Residue replacements in a minibinder against a DUF6985 domain-containing protein

The target was a DUF6985 domain-containing protein from Pasteurellaceae.

Target sequence: MNESDLIFNYGWRKPINILFNNKQIEIELVFEAYKGENVNEKQKSAYQQFIDHQDKYSQTVKKLLADYKNKYQIVDASIDIKTLLINQNGSFGLLCDCAWDIENGIAIVLSPEEKIVIQDEFL

Starting binder sequence: MTRAERVKAGLLRLAREDPKLAFEVAETIFDEGLPGKTERENEELRKHGLKQAYRLQRRARAEAKRNQ

Predicted starting complex, target first:
Amino acid sequence: MNESDLIFNYGWRKPINILFNNKQIEIELVFEAYKGENVNEKQKSAYQQFIDHQDKYSQTVKKLLADYKNKYQIVDASIDIKTLLINQNGSFGLLCDCAWDIENGIAIVLSPEEKIVIQDEFL
Amino acid sequence: MTRAERVKAGLLRLAREDPKLAFEVAETIFDEGLPGKTERENEELRKHGLKQAYRLQRRARAEAKRNQ
């Protein structure tokens, strides 16, 4: 990862391309940080874990969405992945817009647990 | 209308017009802290501000999508 490309804007941010559903998509990488803080080693390790296992995490996302759709009987379960958020403790997940809950959105948490929550629960 | 309510309304207006700038303004205000607040209170305000900034971005994207 090239850290010199990161820009601070309430967290360290840069665009990245990830593979999802056999397609390259552009999302924003965000390392949680407050002003004056740097990306820590847990966050660097978490980022590398995500990048090295994108195919696995893509399948995890599909499974979690399918289960979530069935549990809550969602008719239009479309999502739009916007952000890979890596917290200071090394947890990470995908912040998504979703058709059924514009106000709350969802976070698809991938580590340490695999679950879907509303975004406020992961932020 | 309280000062807090006027500030919130102003930030919501800015978020519709320039979401990136609204995010930066909220971060700057809360990173410096508010007078008379403890460190814990300021940390809670920063977390709340961050959650609101992401919410405003979701609203803005949804509105743009409906207008296409």

All structures and effects on binding were computed, and none was measured in an experiment.

1. R61W, in helix 3 of the binder, greatly reduced predicted binding relative to the starting design. Arg61 had formed a salt bridge with target Asp97 while lying against the like-charged target Lys82. The variant could not be placed reliably on the target, possibly because a bulky, neutral ring cannot replace that salt bridge.

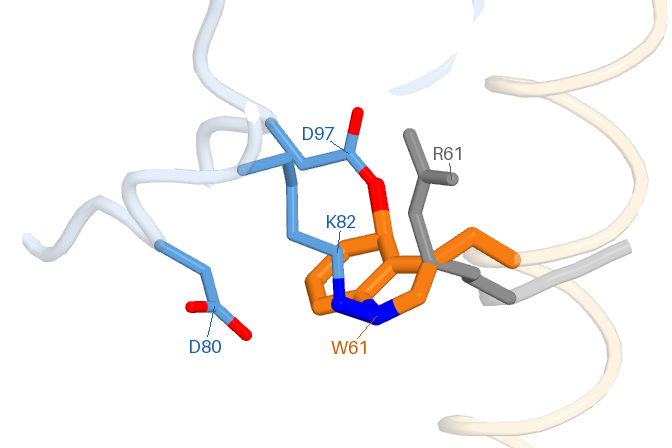
R61W, with the old side chain in gray, the new one in orange, and target Asp80, Lys82 and Asp97 in blue. Throughout, dashed lines are the polar contacts of just the one model drawn; some don't hold up in repeat predictions, and the text doesn't count them.

2. R58T, a turn earlier in helix 3, also sharply reduced predicted binding. Arg58 had hydrogen-bonded to the backbone of target Glu103 and Asn104 and to target Gln119, and had packed against Asn104 and Gln119. Threonine gave no dependable bound structure and was probably too short to span these partners.

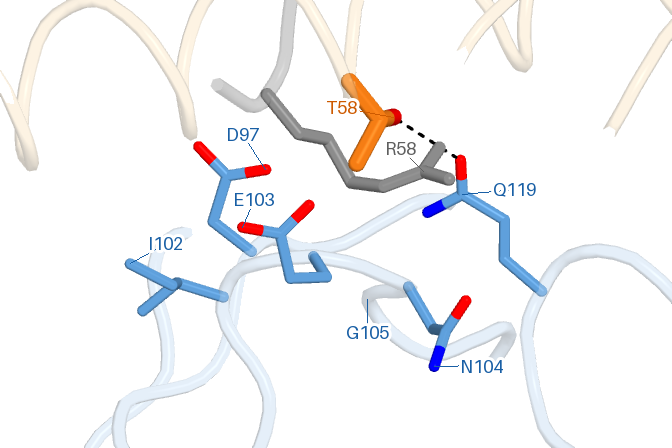
R58T near target Glu103, Asn104 and Gln119.

3. With R58N, predicted binding was again much reduced, and the binding mode was uncertain. Asparagine can donate hydrogen bonds, so polarity alone appeared insufficient without the length and charge of arginine.

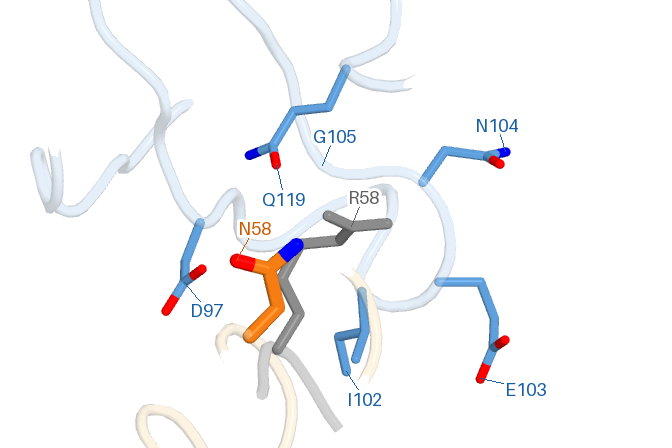
R58N, overlaid on the earlier design's pose, near target Glu103, Asn104 and Gln119.

4. K51N, in helix 3, reduced predicted binding. Asn51 still lay against target Asp120 and Leu123 but lacked lysine's hydrogen bond to the Asp120 backbone. New packing of binder Phe30 against target Tyr10 and Tyr34 apparently did not compensate for the shorter side chain.

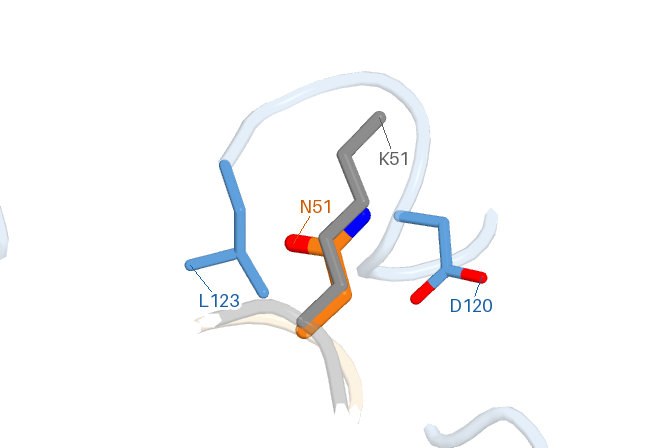
K51N beside target Asp120 and Leu123.

5. R58F reduced predicted binding by a large margin and left no reliable complex to inspect. Phenylalanine offers bulk, but its ring cannot donate the hydrogen bonds that Arg58 made to the target loop, which suggested that size alone was also insufficient.

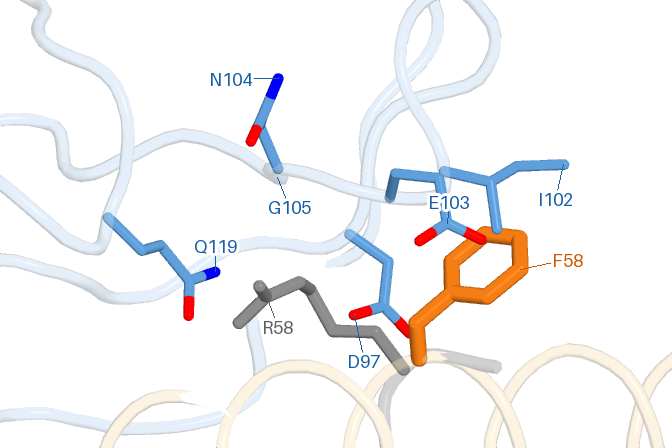
R58F, overlaid on the earlier design's pose, near target Ile102, Glu103 and Asn104.

6. Predicted binding was greatly reduced by R58V as well, and the binder's placement was again unresolved. Small, polar and hydrophobic substitutes had all fared poorly, pointing to a need for arginine's combination of reach, charge and hydrogen bond donors. The starting design remained the running best.

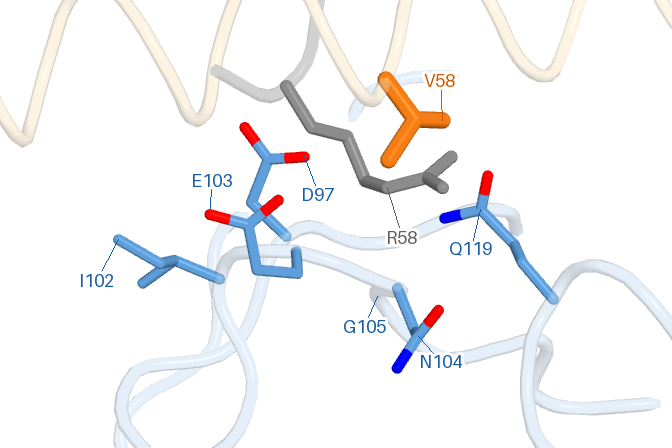
R58V near target Glu103, Asn104 and Gln119.

7. D31S, in helix 2, improved predicted binding and became the running best. Asp31 had rested against target Lys35, which the smaller serine only grazed. Elsewhere, binder Glu24 gained a backbone hydrogen bond with target Asn9, and binder Ala26 met target Tyr10. The smaller side chain may have let helix 2 settle against this loop.

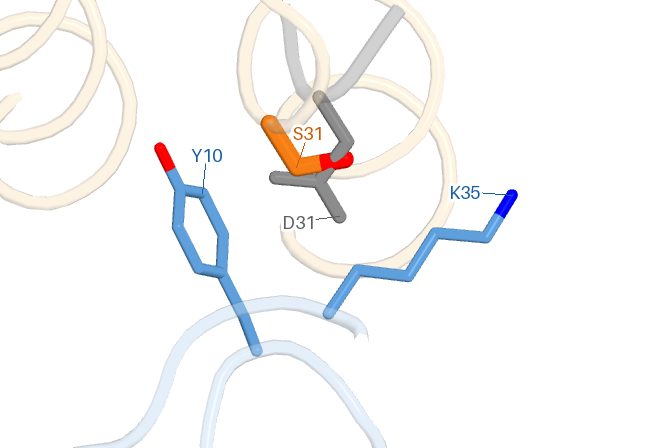
D31S near target Tyr10 and Lys35.

8. Adding E27K, in helix 2, to the D31S design reduced predicted binding. Glu27 had packed against target Phe8 and Tyr10, whereas Lys27 lay against target Asn9 and Tyr10 and made a backbone hydrogen bond with the latter. Binder Glu24, Leu50 and Lys51 lost hydrogen bonds to target Asn9, Tyr10 and Asp120, respectively. These losses may have outweighed the local gain in this background, and the variant was dropped.

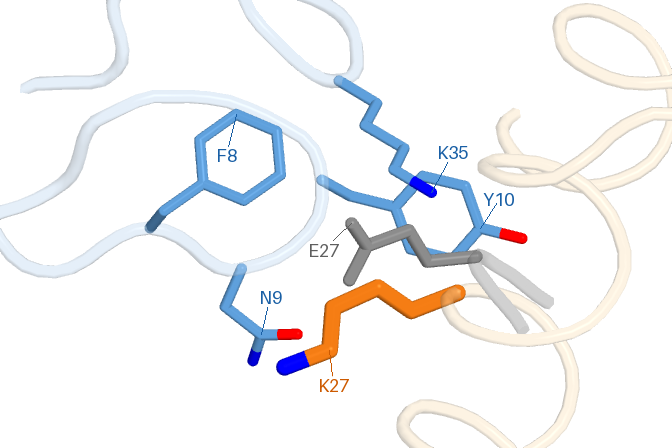
E27K near target Phe8, Asn9, Tyr10 and Lys35.

9. K51I reduced predicted binding relative to the running best. Like asparagine, isoleucine preserved the packing against target Asp120 and Leu123 but gave up the hydrogen bond to the Asp120 backbone, suggesting a role for lysine's long, amine-tipped chain. Binder Lys47 gained a hydrogen bond to the backbone of target Leu123, while the binder's Glu24 and Ala26 contacts that had come with D31S disappeared.

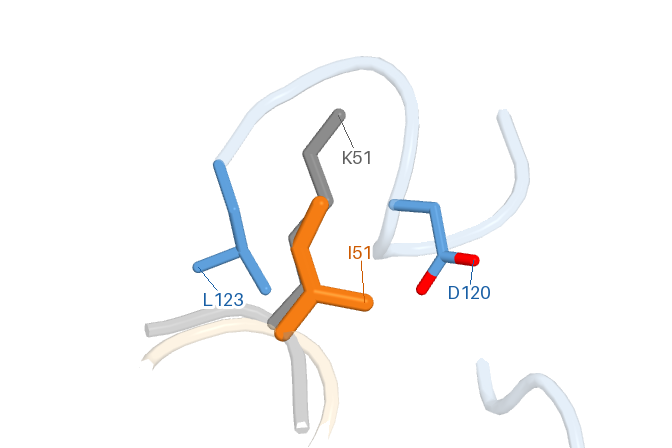
K51I beside target Asp120 and Leu123.

10. H48F, in helix 3, greatly improved predicted binding, making D31S+H48F the running best. Neither histidine nor phenylalanine touched the target consistently, so direct contacts did not explain the result. Binder Phe30 now packed against target Tyr10, Ala33 and Tyr34, while binder Phe23, Glu24 and Ala26 lost contacts with target Arg13, Asn9 and Tyr10, respectively. Phe48 may have acted indirectly, by changing how the binder's helices sat together.

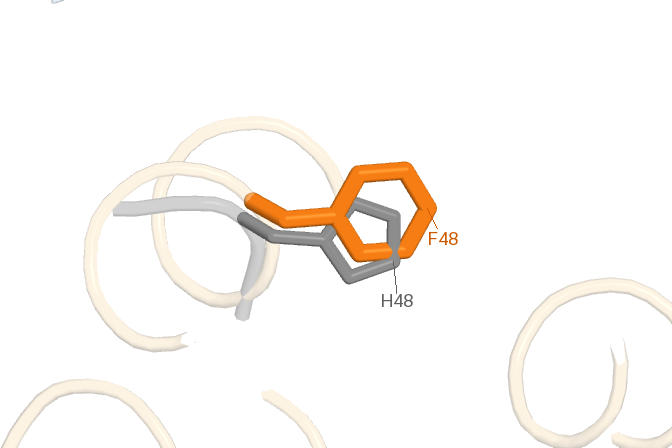
H48F, with no target residue near enough to be drawn.

11. With K51Y, predicted binding was strongly reduced, and no trustworthy bound arrangement emerged. In the running best, Lys51 packed against target Asp120 and Leu123 without its earlier hydrogen bond, so loss of that bond could not account for this result. A slender, flexible, positive side chain probably suited the space beside the acidic Asp120 better than any of the substitutes.

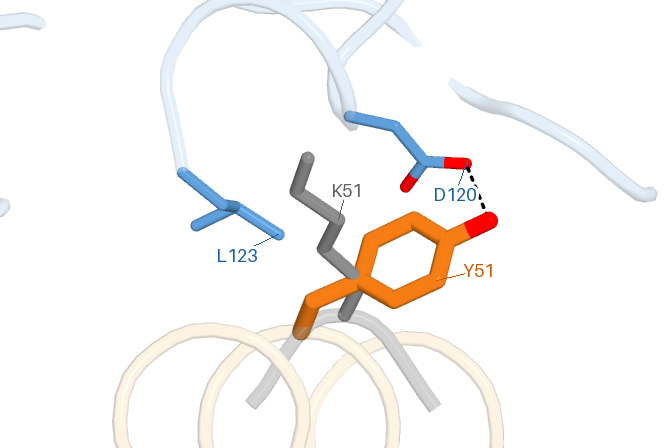
K51Y beside target Asp120 and Leu123.

12. K47Y, in helix 3, greatly reduced predicted binding. It exchanged a salt bridge with target Glu32 for packing against target Leu123. Binder Phe30 also lost contact with target Ala33, and target Lys35 lost both its backbone hydrogen bond with binder Ser31 and its packing with binder Glu32. The cost in this background may have come from the missing charge pair, the loosening of helix 2, or both.

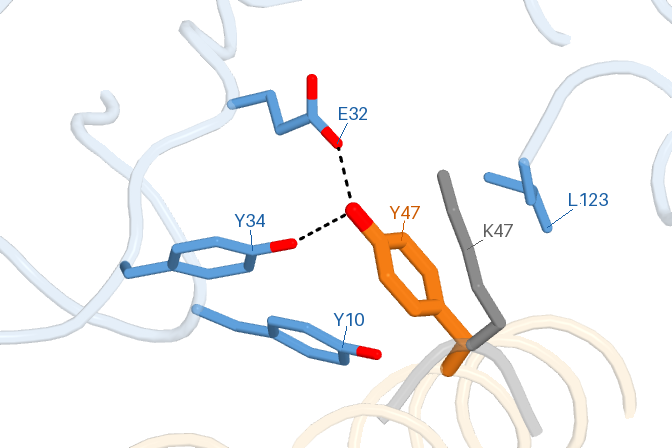
K47Y near target Tyr10, Glu32, Tyr34 and Leu123.

13. Predicted binding was also much reduced by R46I, at the neighboring position. Arg46 had lain against target Tyr34, which the shorter, branched isoleucine scarcely reached. Binder Phe30, Ser31 and Glu32 lost the same contacts as in the previous variant, suggesting that Arg46 helped hold the binder against the target loop from Ala33 to Lys35.

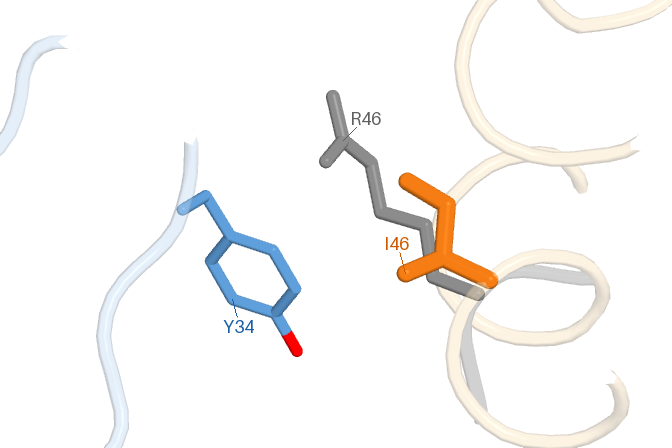
R46I beside target Tyr34.

14. E27K, this time added to D31S+H48F, improved predicted binding and was carried forward. Lys27 kept glutamate's packing against target Tyr10 and added a hydrogen bond to target Asn9, without the losses seen in variant 8. The backgrounds differed only by H48F, which may have positioned helix 2 so that lysine could be accommodated.

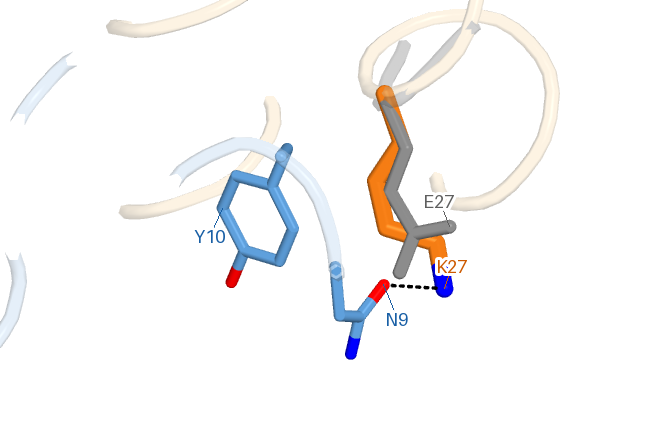
E27K beside target Asn9 and Tyr10.

15. K27H sharply reduced predicted binding relative to the new running best. Histidine stayed against target Tyr10 but made no hydrogen bond to target Asn9, and binder Ala53 lost its contact with Tyr10. The shorter, rigid ring probably could not reach Asn9 and may have disturbed the fit around the tyrosine.

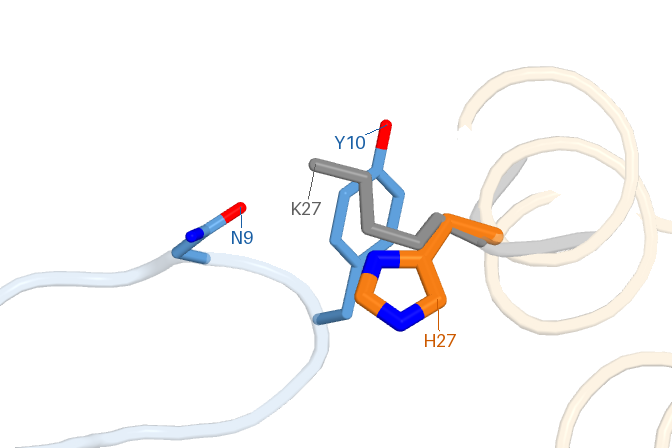
K27H beside target Asn9 and Tyr10.

16. R59A, in helix 3, left predicted binding essentially unchanged and was not retained. Arg59 had packed against target Glu103 and formed a salt bridge with it, whereas alanine made no lasting contact. Binder Ala62 also lost touch with target Ile102. These contacts appeared dispensable, perhaps because binder Arg55 also paired with Glu103.

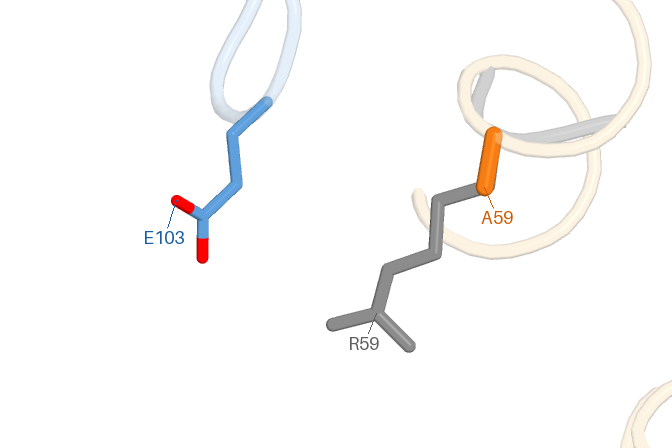
R59A beside target Glu103.

17. When K47Y was repeated with binder Lys27 present, predicted binding was about the same, and the running best stood. Here Lys47 only brushed target Leu123 and had no salt bridge to lose, while Tyr47 packed against and hydrogen-bonded to target Glu32. That different starting point may explain the contrast with variant 12.

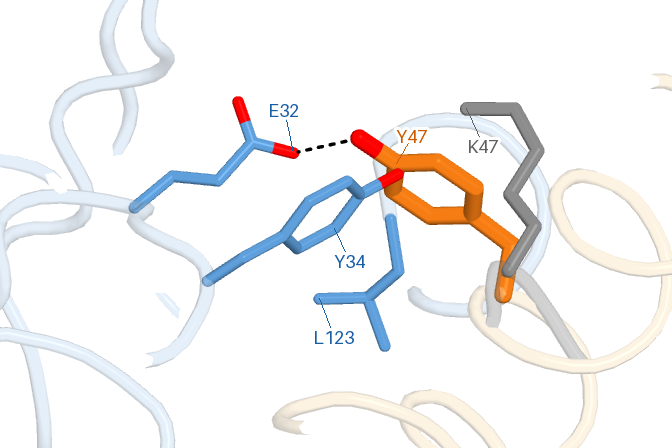
K47Y near target Glu32, Tyr34 and Leu123.

The best design overall was E27K+D31S+H48F. Its predicted binding was greatly improved over that of the starting design, and its interface was modeled with confidence.

Final binder sequence: MTRAERVKAGLLRLAREDPKLAFEVAKTIFSEGLPGKTERENEELRKFGLKQAYRLQRRARAEAKRNQ

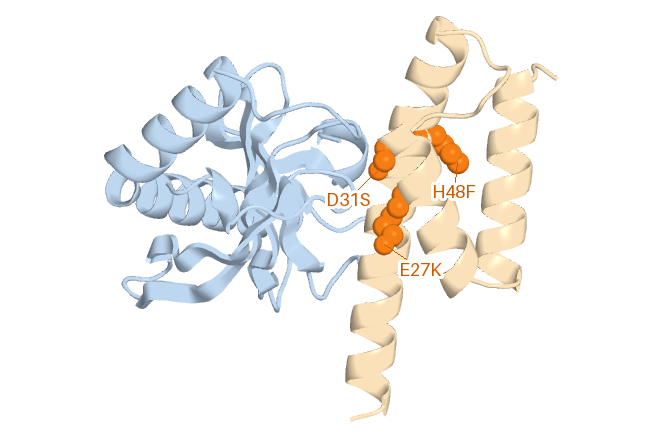
The whole final complex, with the target in pale blue, the binder in pale orange and the side chains of E27K+D31S+H48F as orange spheres.

Against this target, the predictions favored long, positively charged side chains along binder helix 3. The clearest case was Arg58, which bridged the backbone of target Glu103 and Asn104 to target Gln119. Arg61 by target Asp97, Lys51 by target Asp120 and Arg46 on target Tyr34 also outperformed every substitute tried. Binder Arg55 paired with target Glu103 and Asp120, and binder Leu50 and Tyr54 covered target Tyr10 and Leu123, although these positions were never varied.

On binder helix 2, the predictions favored a small serine at position 31, whose backbone bonded to that of target Lys35, and a lysine at position 27 reaching target Asn9. That lysine helped only alongside binder Phe48, which made no steady target contact itself but was accompanied by aromatic packing of binder Phe30 against target Tyr10 and Tyr34. Binder position 59 tolerated alanine, and position 47 tolerated tyrosine only with Lys27 present. The changes to avoid, according to the predictions, were shorter or aromatic neutral residues in place of the key basic side chains, histidine at binder position 27, and replacements that loosened contact with the target loop from Ala33 to Lys35.